# Reshaping a nanobody against a DUF4168 helical surface

The site on this DUF4168 domain-containing protein from *Lutimaribacter* posed a mixed chemical problem. Its helices carried nonpolar side chains among arginines and carboxylates, so a binder had to cover greasy surface without stranding charges. Every structure and outcome here reflects a computer model's judgment, and none was measured.

Target: MTFTPKLTATLTAIALGLATPVVAQQTQVPNIAADDVTDAQVDAFVKAAIAVEEVRGIYDPQIEAAQDDASRKELMDQANTEAMQAVVDVQGVTPAEYLAIGRAARGDETLNSRIMVEYRSMTGR

Starting nanobody: QVQLQESGGGLVQPGGSLRLSCAASGFTFSDYDMRWYRQAPGEEREFVAFIGSGFGRTNYADSVKGRFTISRDNGKNTLYLQMNSLKPEDTAVYFCVAQSIFSPSSWGQGTQVTVSS

Folding the sequences together gives this model.
């Protein structure tokens, strides 16, 4: 019996050694044409936007009350992390799509109206 | 790289007005939530105003509500703060701040506003 497998399978490396440094933060989110935004995407976008509003409702008073620069920065960064997670948790939209749809809606009255109708429907306002 | 440059500060009498600007570059400005903070001598930084990237919602510190207006022009990559009915307690260095769900907060260098009584 002569099994001498060489161990060179260290490719699992290692997402942790990710050198996805702040470079990922430099990648611009691609545009999406307002006409290409589906009703399912509007629904998911509005759910994500409501979830982000909830995160801000928790964090904004704490950020406003912060008494030193370090605490304020930490709270702002935590709010950002929680807002990102809130978007990730919504099925049907990625964080990149969330930003792209929001951008498209600011430039297109019809898409903005579709979003606002759905927002009012979901929030009862 | 996020780059933010405030301008428009100066010396003004109580009751006067100023408009601050924050020129932004190095990022997709319309994706970012924007804030104004201020720091008076010997004090910690204080929240002034917020304008969101999404629905464009705004929020203000109680001390400036009704006197200050935050706005943005995404076509010019510029954030604004219109300050009316200025008071001596508004004297501070004013900072613009940018943040998105993809990035931590970035701060400008600040612009001095002095309201002499």
């Amino acid at each position: 019996m002569t099994f001498t497998p060489k161990l060179t399978a260290t490719l699992t490396a290692i997402a942790l050694g990710l050198a996805t440094p702040v470079v990922a933060q430099q990648t611009q989110v691609p545009n999406i044409a307002a006409d290409d935004v589906t009703d399912a995407q509007v629904d998911a976008f509005v759910k994500a936007a409501i979830a982000v509003e909830e995160v801000r409702g928790i964090y904004d008073p704490q950020i406003e009350a912060a008494q030193d620069d370090a605490s304020r920065k930490e709270l702002m960064d935590q709010a950002n992390t929680e807002a990102m997670q809130a978007v990730v948790d919504v099925q049907g939209v990625t964080p990149a799509e969330y930003l792209a749809i929001g951008r498209a809606a600011r430039g297109d009255e019809t898409l903005n109206s579709r979003i606002m109708v759905e927002y009012r429907s979901m929030t009862g306002r | 790289q996020v780059q933010l440059q405030e301008s428009g500060g100066g010396l003004v009498q109580p009751g006067g007005s100023l408009r601050l600007s924050c020129a932004a570059s190095g990022f997709t400005f319309s994706d970012y939530d924007m804030r104004w903070y201020r720091q008076a001598p010997g004090e910690e930084r204080e929240f002034v105003a917020f304008i969101g990237s999404g629905f464009g919602r705004t929020n203000y510190a109680d001390s400036v509500k009704g006197r200050f207006t935050i706005s943005r022009d995404n076509g010019k990559n510029t954030l604004y703060l219109q300050m009316n009915s200025l008071k001596p307690e508004d004297t501070a260095v004013y900072f613009c701040v940018a943040q998105s769900i993809f990035s931590p907060s970035s701060w400008g260098q600040g612009t001095q506003v002095t309201v002499s009584s």

Numbering runs sequentially along each chain, without an antibody scheme.

## Ser30Arg and Asp33Asn

Together, Ser30Arg and Asp33Asn in CDR1 lowered computed binding. Ser30 had made a backbone hydrogen bond to target Arg106, and Asp33 a salt bridge to target Arg56. The variant could not be placed reliably, but adding a cation and removing an anion near arginines was plausibly unfavorable.

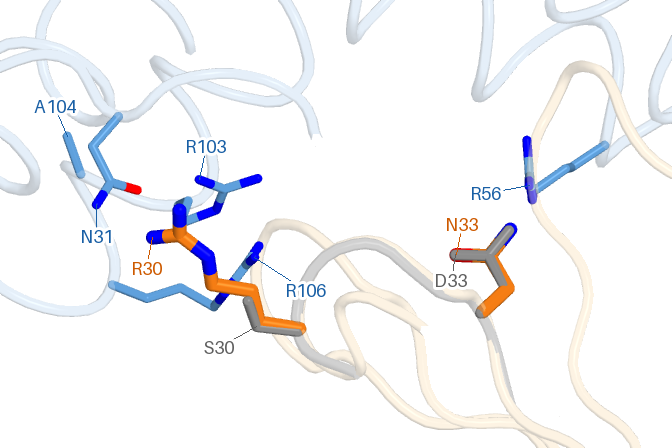
Ser30Arg and Asp33Asn on the parent pose near target Arg56 and Arg106, with old side chains gray, new ones orange and target residues blue. In every panel, a dashed line is a polar contact in that particular model; the text follows the consensus of the predictions, so the two can differ.

## Gly54Asp and Phe102Gln

Gly54Asp with Phe102Gln was predicted to be neutral and was not kept. Gly54 in CDR2 had grazed target Arg106, while Phe102 in CDR3 had covered target Met84, Pro95, Ala96 and Leu99. The new pose was too uncertain to explain this tolerance.

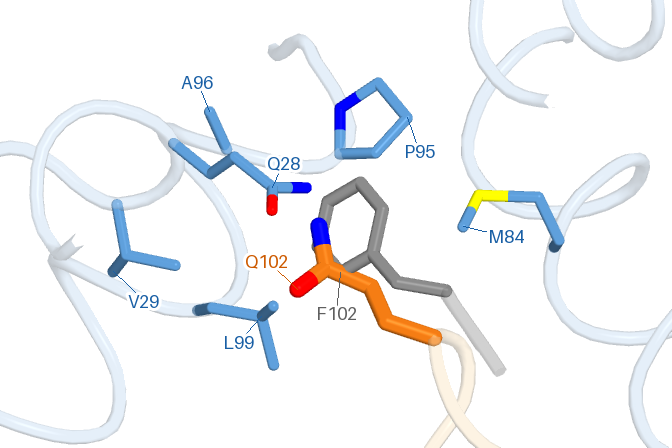
Phe102Gln beside target Met84, Pro95, Ala96 and Leu99.

## Ser30Tyr and Gly54Asp

The variant combining Ser30Tyr and Gly54Asp was less likely to bind, by the model. Both positions had bordered target Arg106, but without a dependable structure, the effects of bulk and charge could not be separated.

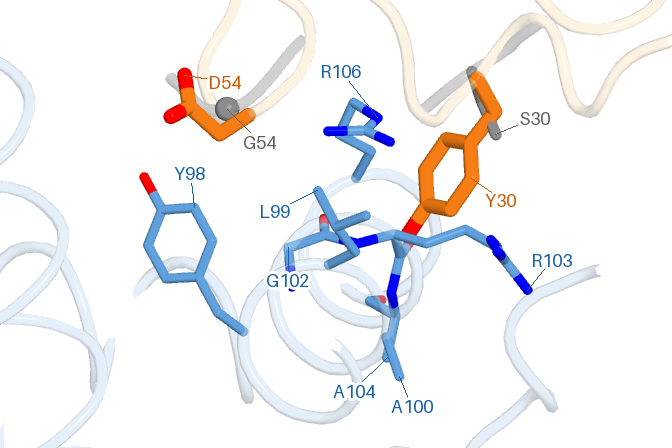
Ser30Tyr and Gly54Asp overlaid on the parent pose near target Arg103 and Arg106.

## Asp31Arg

Asp31Arg in CDR1 was predicted to be deleterious. The aspartate had touched target Leu99 and paired with target Arg103. No clear pose emerged, though reversing the charge probably replaced attraction with repulsion.

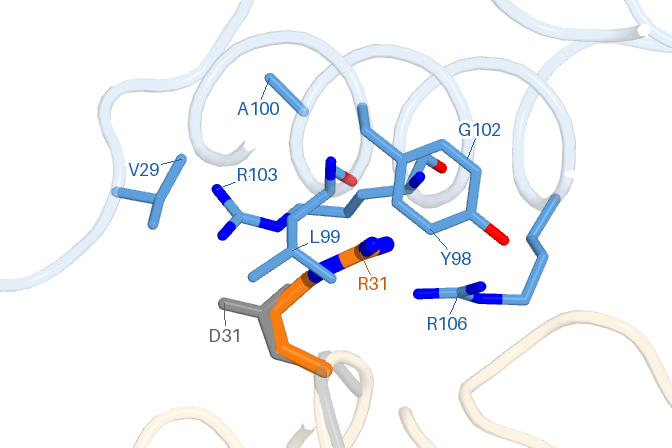
Asp31Arg on the parent pose, with target Leu99, Arg103 and Arg106.

## Gln99Met

Computed binding held steady with Gln99Met in CDR3, and the parent sequence stayed. Methionine still lay against target Met76 and Asn80 but lacked glutamine's hydrogen bonds to target Asp77 and the Met76 backbone. The pose shifted, and new contacts from binder Ser30 and Asp31 to target Arg106 may have compensated.

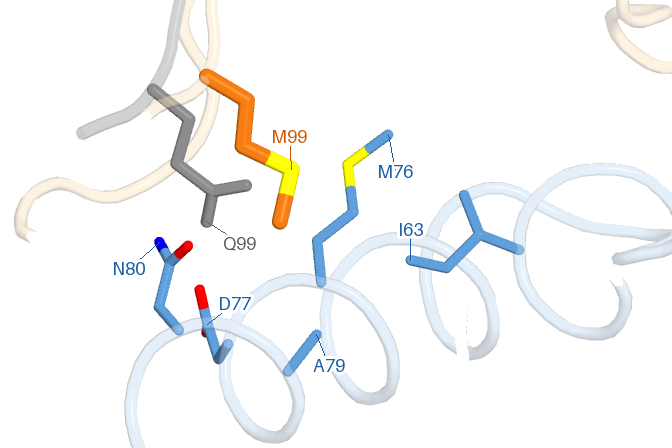
Gln99Met among target Met76, Asp77 and Asn80.

## Phe50Asp and Phe55Lys

With Phe50Asp and Phe55Lys in CDR2, computed binding went down. Phe50 had only brushed target Arg56, whereas Phe55 had nestled among target Phe45, Ala49, Ile115, Met116 and Tyr119. Burying lysine there would probably be costly, although the pose was uncertain and neither change was tested alone.

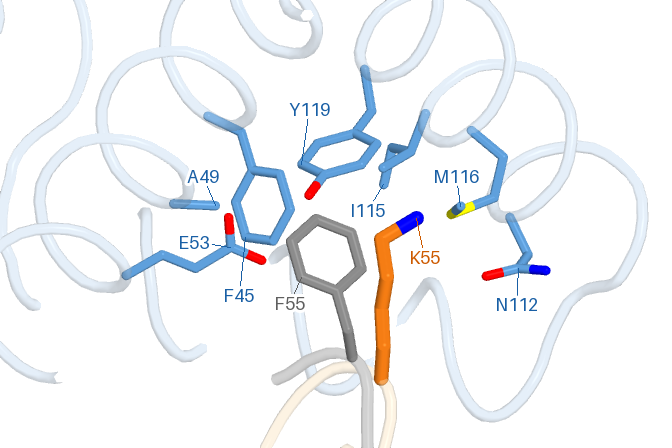
Phe55Lys superimposed on the parent pose among target Phe45, Ala49, Ile115, Met116 and Tyr119.

## Gly54Asn

Gly54Asn was predicted to be beneficial and entered the parent sequence. Where glycine had scarcely reached the target, the amide hydrogen-bonded to target Tyr98 and Arg106. Binder Asp31 also gained a salt bridge to that arginine, suggesting a better connected polar network.

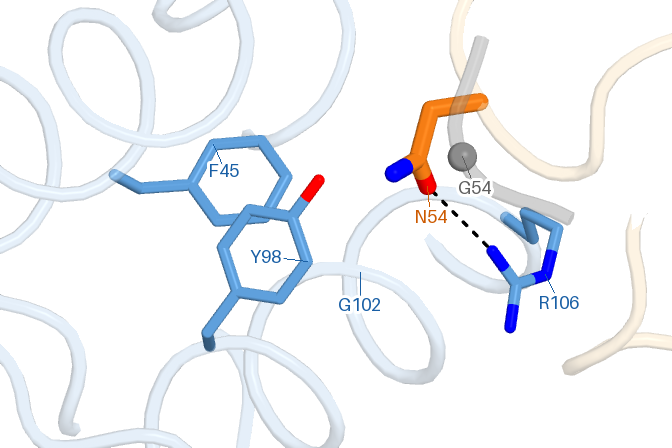
Gly54Asn with target Phe45, Tyr98 and Arg106.

## Ser100Tyr and Phe102Met

Ser100Tyr and Phe102Met in CDR3 made binding less likely, by the model. Tyrosine kept the backbone hydrogen bond to target Asn80 and reached target Leu99. Methionine stayed on target Met84 but exchanged the target's Pro95 and Leu99 for its Gln26 and Asn80. With gains and losses elsewhere too, the contacts offered no clear explanation.

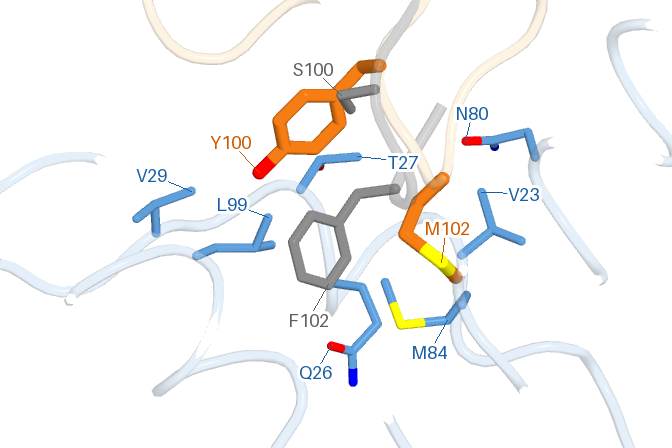
Ser100Tyr and Phe102Met near target Gln26, Asn80, Met84 and Leu99.

## Phe102Gly and Ser103Pro

Computed binding rose sharply with Phe102Gly and Ser103Pro, and both were carried forward. Glycine gave up the ring's contacts with target Met84, Pro95 and Leu99 and formed a hydrogen bond between its backbone and that of target Asn80. Proline preserved serine's backbone bond to that asparagine and rested against target Gln26.

Binder Ser100 and Ile101 lost their bonds to target Asn80 while binder Gln99 gained one, and binder Arg35 paired with target Asp60. Flexible glycine beside rigid proline may have let CDR3 turn more comfortably, but the credit belonged to the pair.

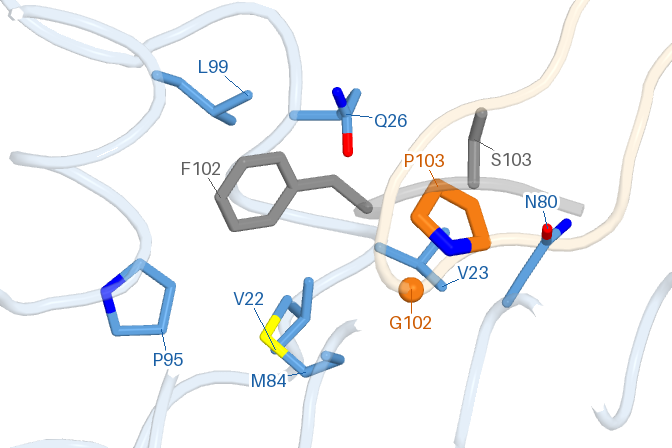
Phe102Gly and Ser103Pro with target Gln26, Asn80 and Met84.

## Asp31Val and Arg57Leu

Asp31Val with Arg57Leu was more likely to bind, by the model, and this variant became the parent sequence. Valine traded salt bridges with target Arg103 and Arg106 for packing against Arg103, while still touching target Leu99. Leucine in CDR2 surrendered a salt bridge to target Glu53 and made little contact.

Binder Thr28 and Pro104 newly met target Val29 and Asp77, respectively, though binder Ser30 lost its backbone bond. Perhaps the sacrificed ion pairs had barely repaid the cost of shedding water.

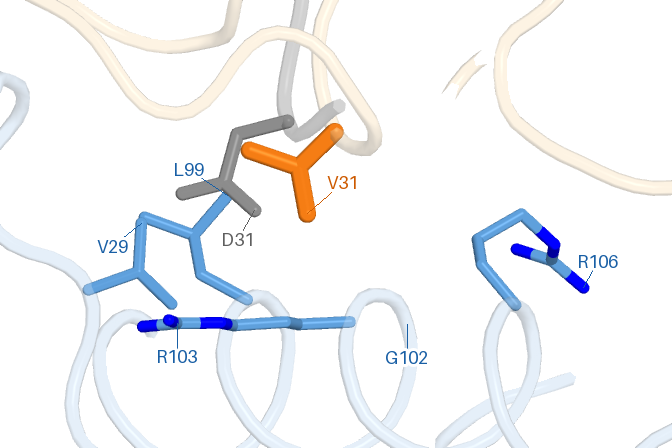
Asp31Val beside target Leu99, Arg103 and Arg106.

## Gly26Phe and Ser30Asp

The CDR1 changes Gly26Phe and Ser30Asp were jointly predicted to be deleterious. Glycine had skimmed target Thr27, and phenylalanine found no stable partner. Aspartate added salt bridges to target Arg103 and Arg106, but binder Thr28 and Val31 lost their packing against the former. That loss or an exposed ring may have outweighed the new bridges.

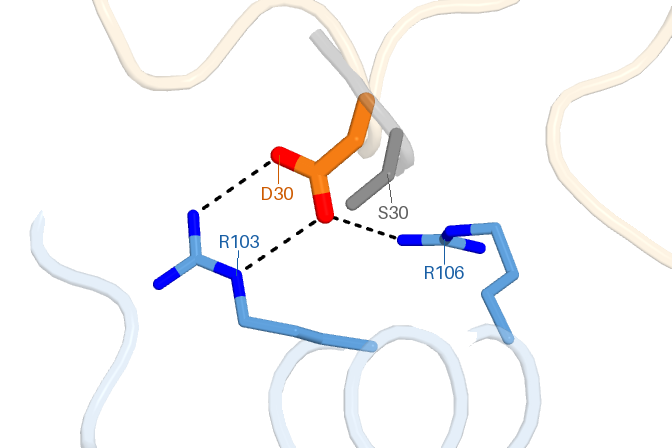
Ser30Asp with target Arg103 and Arg106.

## Ile101Phe

Ile101Phe in CDR3 sent computed binding steeply down. Isoleucine had sat among target Val52, Ala83, Met84, Val87, Tyr98 and Leu99, and phenylalanine kept all but Val52 while adding target Asn80. The larger ring probably displaced the loop, since binder Ser100 and Gly102 lost backbone bonds to target Arg56 and Asn80, and binder Pro104 left target Asp77.

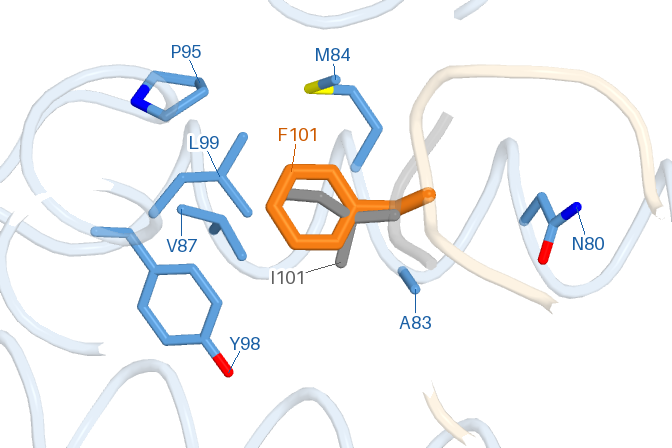
Ile101Phe among target Ala83, Met84, Val87 and Tyr98.

## Ser30Ala

Ser30Ala left computed binding essentially unchanged and was not adopted. Alanine leaned on target Arg106 as serine had, suggesting that the hydroxyl was dispensable. Binder Asn54 lost its hydrogen bond to target Tyr98 without evident cost.

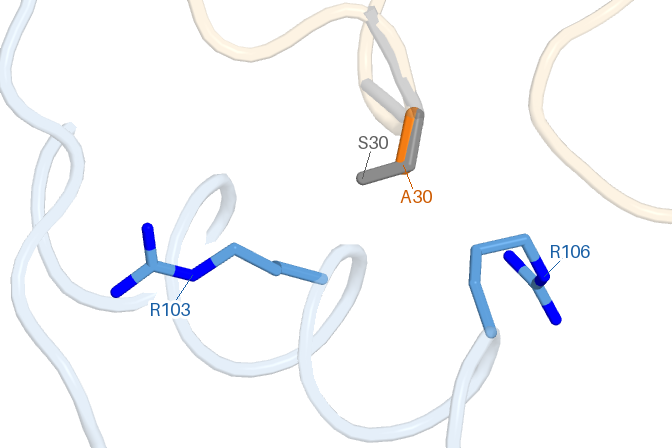
Ser30Ala next to target Arg103 and Arg106.

## Pro104Lys

By the model, the Pro104Lys variant was far less likely to bind. Proline had contacted target Asp77, which might seem a natural partner for lysine, yet no trustworthy pose resulted. The ring's restraint on CDR3 may have mattered more than a potential charge pair.

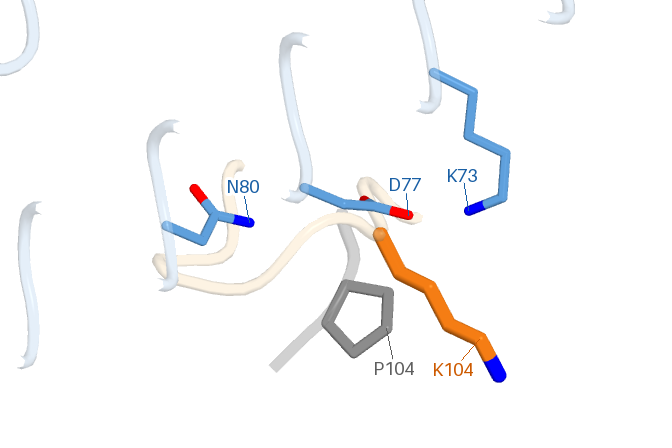
Pro104Lys placed on the parent pose near target Lys73, Asp77 and Asn80.

## Tyr32Gly and Val97Leu

Tyr32Gly in CDR1 with Val97Leu in CDR3 was predicted to be strongly deleterious. The original residues had lightly touched target Gln26 and Met76, respectively. Leucine engaged that methionine more fully, while glycine had no lasting contact. The nanobody shifted, and its Thr28, Ser30 and Val31 lost packing against target Arg103 or Arg106. Either original side chain may have braced the loops.

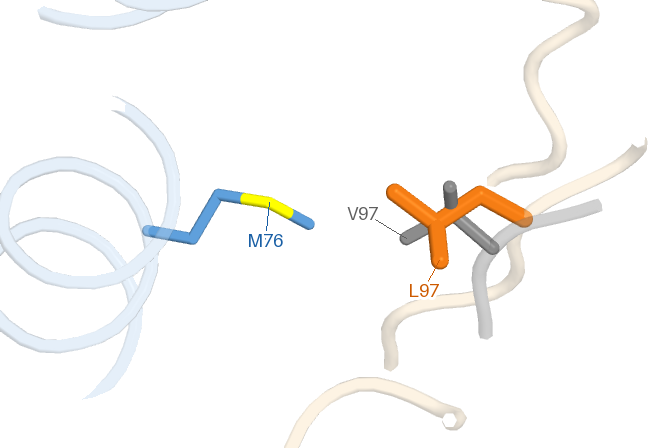
Val97Leu beside target Met76.

## The resulting nanobody

The best design carried Asp31Val, Gly54Asn, Arg57Leu, Phe102Gly and Ser103Pro. Its interface was confidently modelled, and it was predicted to be far more likely to bind than the starting nanobody.

Final sequence: QVQLQESGGGLVQPGGSLRLSCAASGFTFSVYDMRWYRQAPGEEREFVAFIGSNFGLTNYADSVKGRFTISRDNGKNTLYLQMNSLKPEDTAVYFCVAQSIGPPSSWGQGTQVTVSS

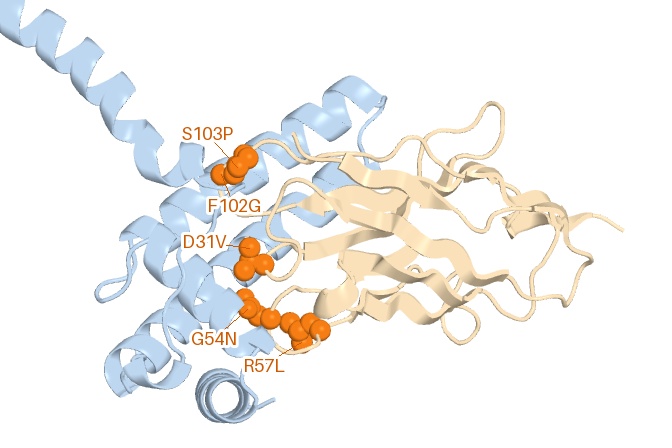
The final complex, with the target pale blue, the binder pale orange and changed side chains as orange spheres.

## What this target wants from a binder

The predictions favored two nonpolar anchors on the binder: an aromatic at 55 against target Ala49, Ile115, Met116 and Tyr119, and a branched aliphatic at 101 near target Met84 and Tyr98. They also favored a Gly102-Pro103-Pro104 stretch along target Asn80 and Asp77, an amide at binder position 54 reaching target Arg106, and binder Val31 together with Leu57. Binder Asp33 retained its salt bridge to target Arg56, and serine or alanine sufficed at position 30.

The predictions argued against arginine at binder position 31, phenylalanine at 101 and lysine at 104. More tentatively, because those changes came in pairs, they disfavored charges at 50 and 55 and resizing 32 and 97. Overall, a well-fitted CDR3 appeared to count for more than additional salt bridges.